A minibinder against a DUF4296 domain-containing protein

A tryptophan, the only one at the site, stood out on the largely helical binding surface of this DUF4296 domain-containing protein from Candidatus Thermokryptus mobilis. The binder was a helical protein of 90 residues. All structures and binding effects here were calculated, and only experiments could confirm them.

Target: MGFKWVCCLIFLALFFSCRSGKGKSDDKFVEVYGEVLLLSEKFSSDSLLLKAKVDSLLKSKKMSYQQFDSLSRVYSENPKRWVEFFDKVKRYIDEKSSNASRNR

Starting binder: NAVEFIKKMKKKLQKKFKKALKKVEKEDDEEIKAIKIVKIILDLITDLLQSVIEKISKFSKKEKKELMKLVMEMIEQFKFGGRLRRILKA

The predicted pose of the binder on its target:
Amino acid sequence: MGFKWVCCLIFLALFFSCRSGKGKSDDKFVEVYGEVLLLSEKFSSDSLLLKAKVDSLLKSKKMSYQQFDSLSRVYSENPKRWVEFFDKVKRYIDEKSSNASRNR
Amino acid sequence: NAVEFIKKMKKKLQKKFKKALKKVEKEDDEEIKAIKIVKIILDLITDLLQSVIEKISKFSKKEKKELMKLVMEMIEQFKFGGRLRRILKA
Repeated sequence: MGFKWVCCLIFLALFFSCRSGKGKSDDKFVEVYGEVLLLSEKFSSDSLLLKAKVDSLLKSKKMSYQQFDSLSRVYSENPKRWVEFFDKVKRYIDEKSSNASRNR
Repeated sequence: NAVEFIKKMKKKLQKKFKKALKKVEKEDDEEIKAIKIVKIILDLITDLLQSVIEKISKFSKKEKKELMKLVMEMIEQFKFGGRLRRILKA
């Protein structure tokens, strides 16, 4: 039976895993950024509560504030990349609101 | 020059934001209201960045760097980075 085919499938799976890992880190930051924006609006009048909510969010996503701040600055170097990022955040927010409406 | 462009854009952004907020002030559900406000903020920031993209080609390499620093500072101050960074550092 095709020994060569099994090796090819294993290599393809490894390549897909590498690509997924890269995309995963972008997707996580998009989600965290969107949630920070939502928290900032919901708790804008209570700085201590806002801090607690953001700290809890970052912890749940296994992200430090330093990582969040650093990732936020990466996009500032290229406005086209920044537009693409904000479009992704907008789509995340749209998906979140659509799911909330459907399930209540 | 870059400073004046950003200053003008900041005023325009704030005016548009206040106008858009009036459209959502009747929303009773605080979660839905926050979602609508965040979408407004993202649209306005995207419009700002598109304006920067159109203008940035007219600047030298040095001026482009300065402009992008000012754009980042404005976006951070508007709703995202500056206030939140101060809160988290405390």

Binder helix 2 initially ran from target K42 past L37 and F86 to P79. Helix 3 met the tryptophan, W82, and helix 4 reached target L50, V54 and Y65. Each trial made replacements in the working design, the best binder so far.

Trial 1. I41V left predicted binding essentially unchanged. The isoleucine had only grazed target E41, and the shorter valine made no lasting contact, so there was apparently little to lose. The starting binder stayed in place.

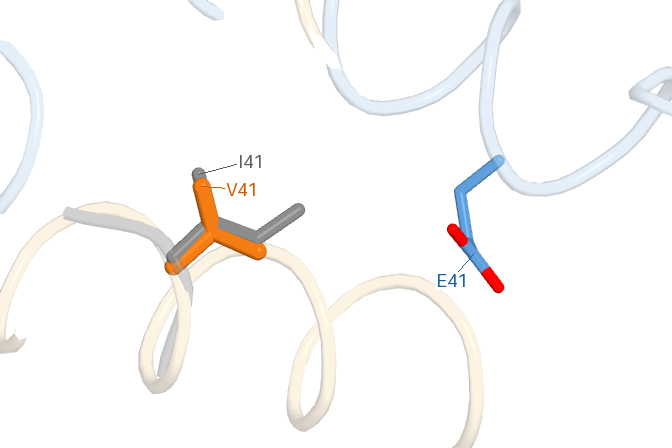
Binder I41V near target E41, with the old side chain gray, the new one orange and target residues blue. Each close-up shows one of several predicted models, with close polar atoms joined by dashes; only those that persist from model to model count as bonds in the text.

Trial 2. M72Y+R83E was favored by the calculation and entered the working design. Tyrosine lay against target S76 and W82, as methionine had, while position 83 traded a faint contact with target S44 for one with S47. An aromatic ring may suit the neighboring tryptophan, but neither replacement was tested alone.

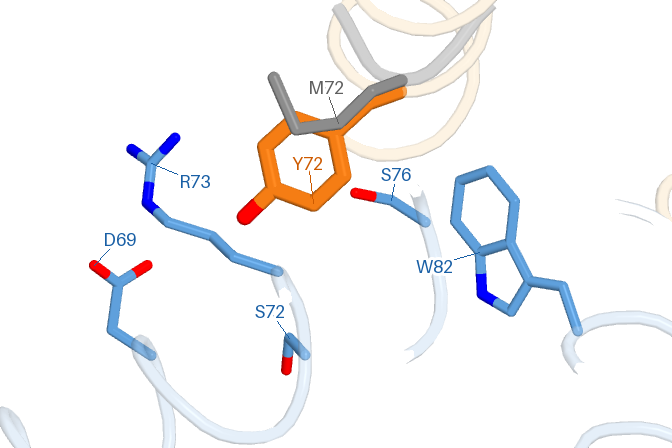
Binder M72Y with target S76, W82 and nearby residues.

Trial 3. With L49S+Y72A, predicted affinity fell. Leucine had rested against target W82, V83 and F86, whereas serine only skimmed that patch, and alanine lost the tyrosine's contact with W82. Shrinking both side chains probably left hydrophobic surface uncovered, and the pair was dropped.

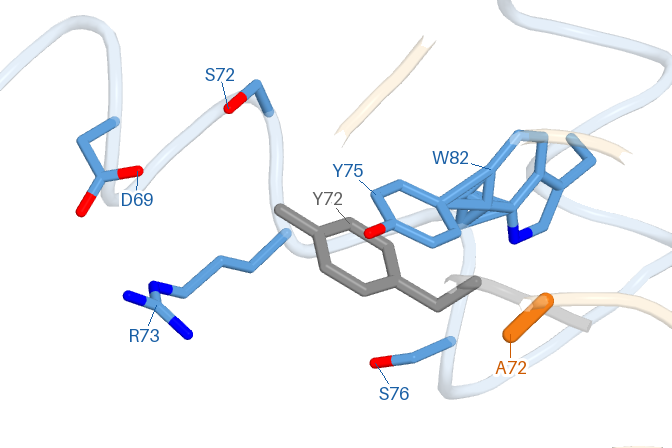
Binder Y72A with target S76, W82 and their surroundings.

Trial 4. L49M+F80W was predicted to weaken binding and was not kept. Methionine retained target W82 and V83 but exchanged F86 for P79. Tryptophan met target F68 in place of the phenylalanine's partners Y33, V36 and L37. Both replacements were hydrophobic, which suggests that shape mattered too.

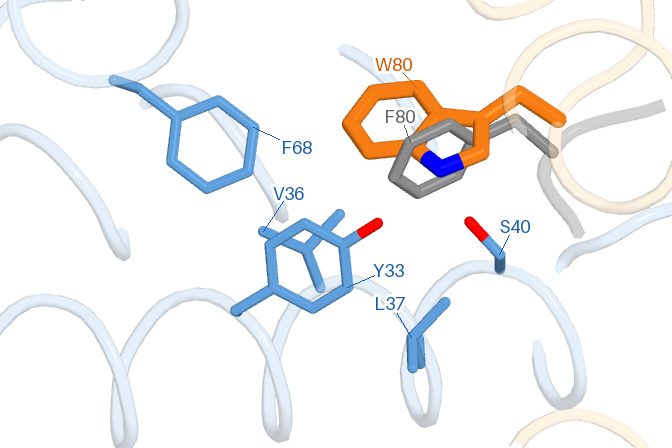
Binder F80W among target Y33, V36, L37 and F68.

Trial 5. K79L made the modelled interaction stronger and was carried forward. The lysine, salt-bridged to target E41 in the starting model, hardly reached it in the working design. Leucine settled against target Y33, L37 and F86. This lone replacement likely helped by putting a compact, nonpolar side chain into a hydrophobic patch.

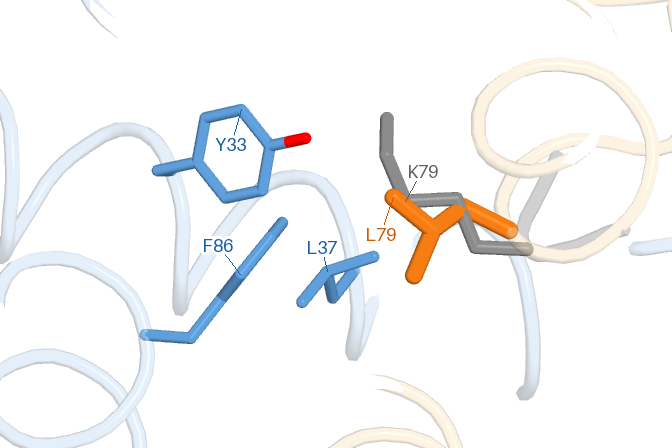
Binder K79L beside target Y33, L37 and F86.

Trial 6. After D29L+A34Q+K39R, predicted binding was about the same. Leucine gained contact with target R104, and glutamine kept alanine's partners, E41 and K42. Arginine preserved the salt bridge to target D94 but approached the like-charged K90. Gains and costs may have cancelled, and the set was not adopted.

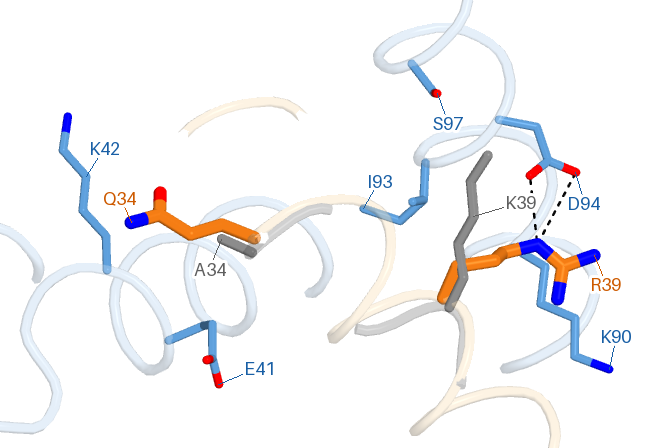
Binder K39R and A34Q near target E41, K42, K90 and D94.

Trial 7. The calculation disfavored E31Q+L79F, so L79 and E31 stayed. Glutamine formed a hydrogen bond to target K42, which glutamate had only brushed. Phenylalanine kept target L37 and F86 but lost Y33, as did binder F80. The ring may have fitted less well than leucine, although the lost negative charge could also have contributed.

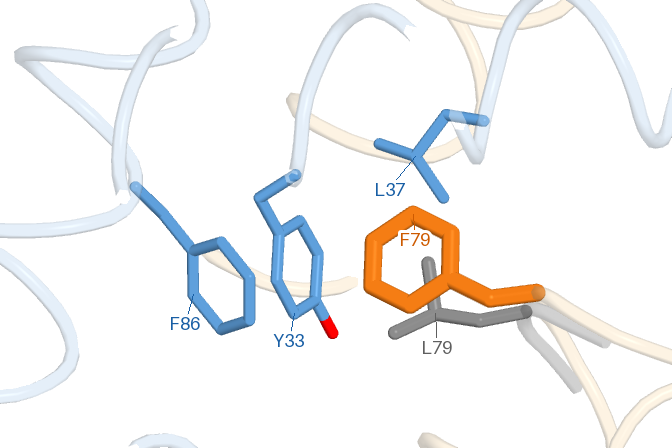
Binder L79F with target Y33, L37 and F86.

Trial 8. Predicted affinity fell sharply with V38F+T46V+R85F, which was discarded. Position 38 kept target L37 and L38 but exchanged I93 for E41, and binder A34, I37 and K39 each lost a contact. Position 46 remained marginal, while F85 met target Y65 and F68 and removed a like-charge approach to R73. Crowding at 38 was a plausible cause, though it was not isolated.

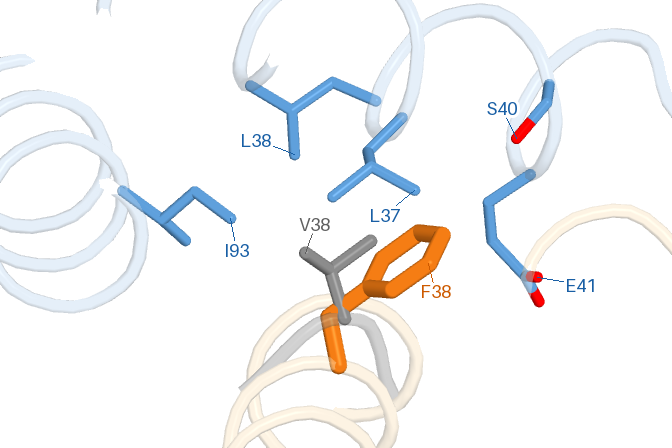
Binder V38F near target L37, L38, E41 and I93.

Trial 9. K39L produced no clear change in predicted binding and was set aside. Leucine kept the lysine's contact with target I93 but gave up the salt bridge to D94. That charge pair therefore seemed dispensable, at least with a hydrophobic substitute.

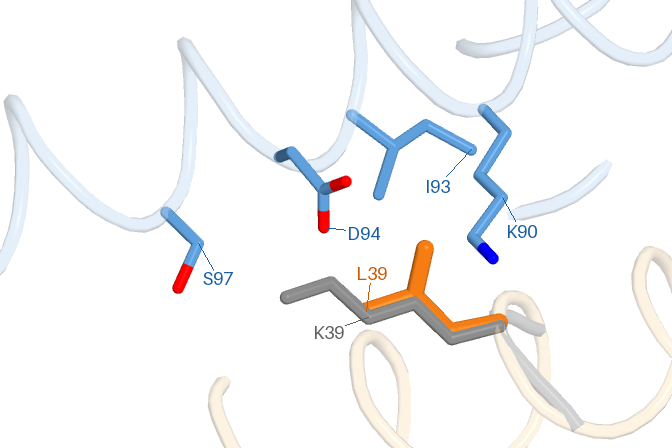
Binder K39L near target I93 and D94.

Trial 10. With I87A, the modelled interaction was about as strong as before. Isoleucine had touched target S47, L50 and K51, and alanine kept only K51, suggesting that this position contributed little. The working design retained I87.

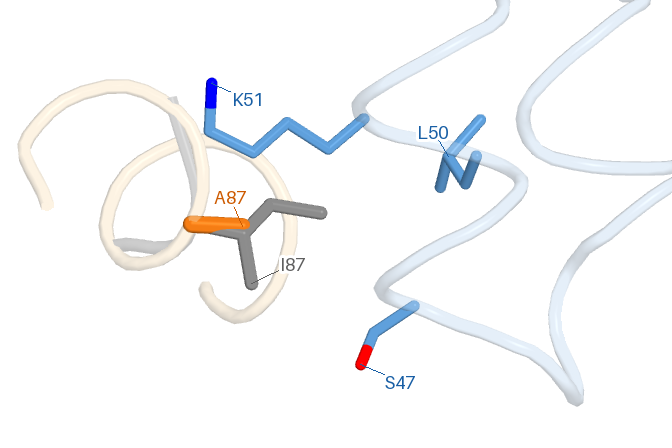
Binder I87A beside target S47, L50 and K51.

Trial 11. I87E+L88F also left predicted affinity level and was not retained. Glutamate lost target L50 but formed a hydrogen bond to S47. Phenylalanine added target K51 and D55 to leucine's partners, V54 and Y65. A broader set of contacts here brought no evident advantage.

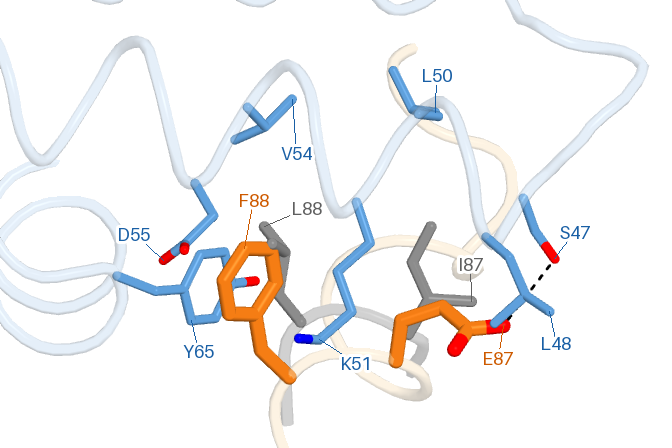
Binder L88F and I87E with target S47, K51, V54, D55 and Y65.

Trial 12. Predicted binding was reduced by I35F+L49G+I87D, and none was kept at this point. Phenylalanine added target K96 to L38 and S97, while aspartate retained only K51. Glycine lost target F86 and scarcely reached W82 and V83. Other binder residues moved against W82, but probably could not make up for the missing leucine.

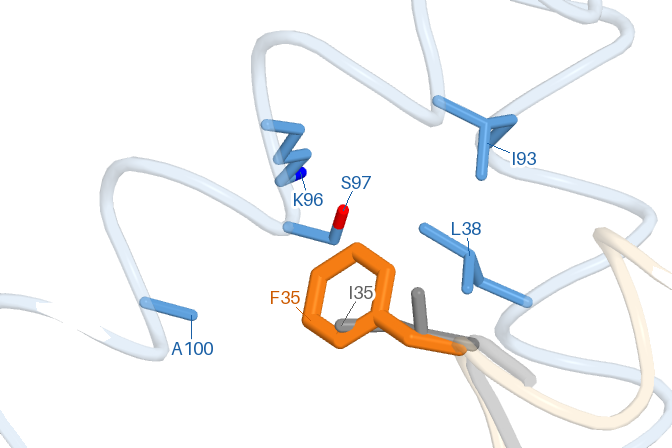
Binder I35F with target L38, K96 and S97.

Trial 13. A34M+V38M+A90Y weakened the modelled interaction and was dropped. M34 added target L38, M38 exchanged L38 for E41, and position 90 still only grazed K51. Binder I37, K39 and L42 each lost a contact. As in trial 8, extra bulk around position 38 may have disturbed the seating of helix 2.

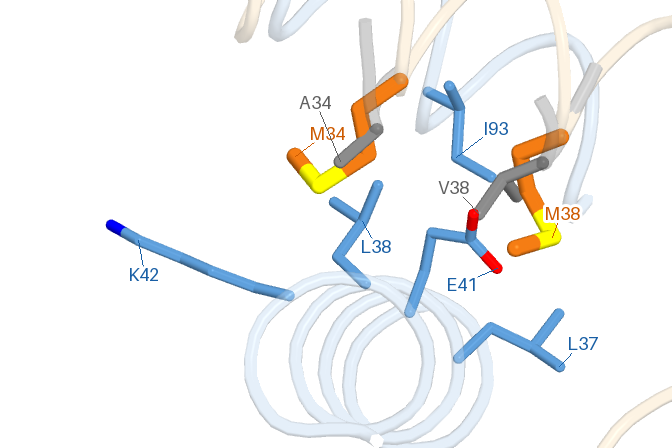
Binder V38M and A34M among target L37, L38, E41, K42 and I93.

Trial 14. The calculation was indifferent to I37V. Valine lay against target E41 just as isoleucine had, so the extra carbon appeared to matter little. The working design was left as it was.

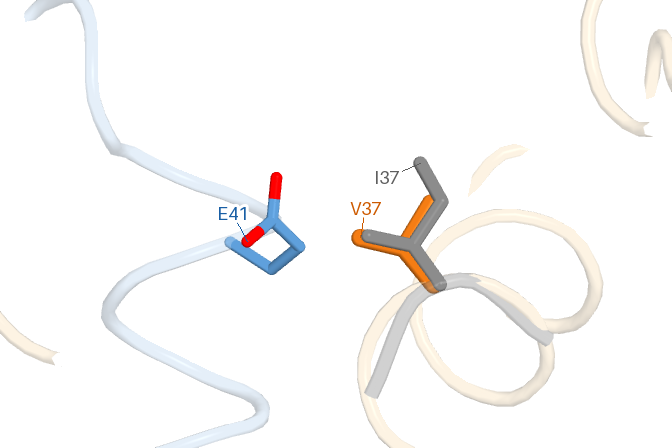
Binder I37V beside target E41.

Trial 15. Predicted affinity held steady with I32Y+Q50W+K89Y, which was not taken up. Position 32 shifted its faint contact from target R104 to S97 and S101, tryptophan made firmer contact with V83, and position 89 stayed against Y65. These large rings seemed to add little at the margins of the interface.

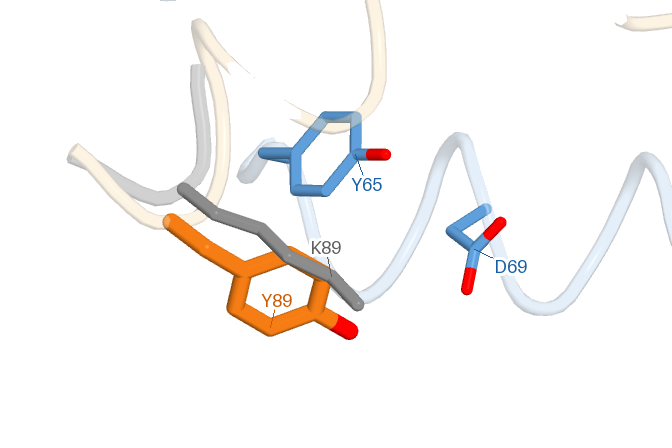
Binder K89Y near target Y65 and D69.

Trial 16. D43S+M68Y was disfavored by the calculation and discarded. Serine gave up the salt bridge to target K90, and tyrosine kept P79 but lost methionine's contact with W82. Either loss could have been responsible, and a salt bridge gained between binder R85 and target D69 evidently did not compensate.

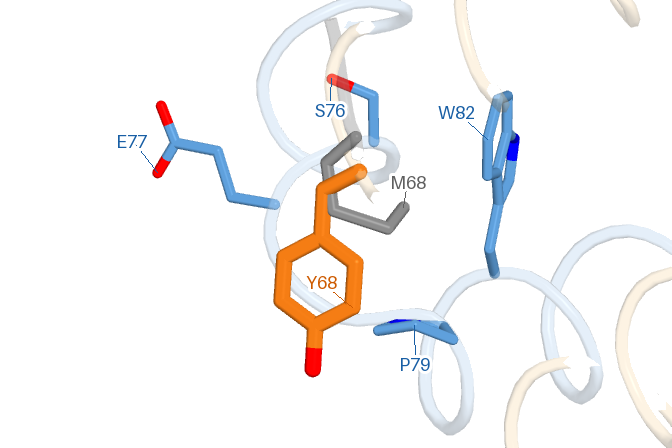
Binder M68Y near target P79 and W82.

Trial 17. With I35F+I45V+T46I, predicted affinity rose, and all three were kept. F35 again added target K96, and valine preserved the contact with F86. Isoleucine lay against target F86 and D87, which threonine had only skimmed. Fuller cover of F86 may have helped, but credit could not be assigned. I35F had also appeared in trial 12, so its own effect remained uncertain.

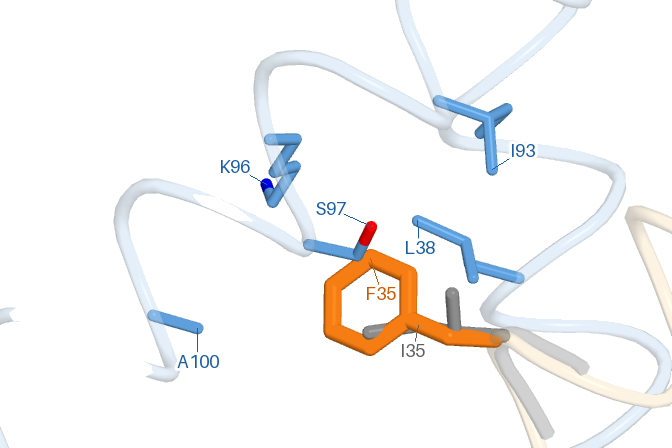
Binder I35F beside target L38, I93, K96 and S97.

That design was the best overall. It carried I35F+I45V+T46I+M72Y+K79L+R83E, its interface was modelled with confidence, and its predicted binding was greatly improved over the starting binder's.

Final binder: NAVEFIKKMKKKLQKKFKKALKKVEKEDDEEIKAFKIVKIILDLVIDLLQSVIEKISKFSKKEKKELMKLVYEMIEQFLFGGELRRILKA

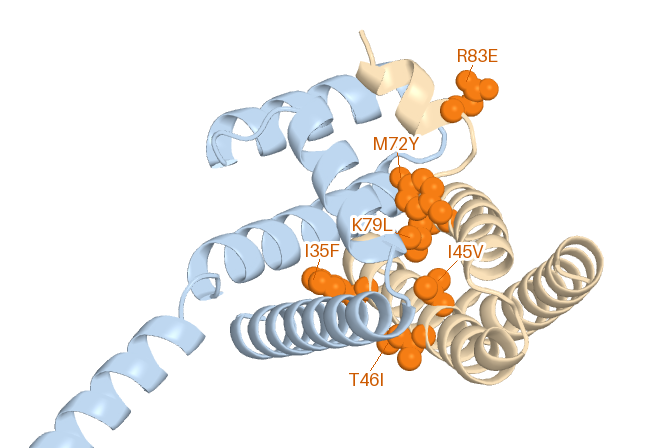
The final complex, with the target pale blue, the binder pale orange and side chains that differ from the start as orange spheres.

The predictions favored well-fitted hydrophobic cover of target Y33, L37, W82 and F86. The clearest evidence was for leucine at binder position 79, with F80 beside it. Binder L49, M68, Y72 and I75 surrounded W82, while L42, V45 and I46 joined L49 against F86. A small, branched V38 appeared to suit target L37, L38 and I93, and F35 extended contact toward K96. Some of these residues were never varied, and most others changed only in combination.

The calculations disfavored sets that enlarged binder position 38, replaced L49, shrank Y72, or put bulkier rings at 68, 79 or 80. Among the charge pairs, binder D43 with target K90 was possibly worth keeping, whereas binder K39 with target D94 was replaceable. Trimming binder positions 37, 41 or 87 made little difference. Overall, the predictions favored nonpolar side chains sized to the central patch over added bulk around its edges.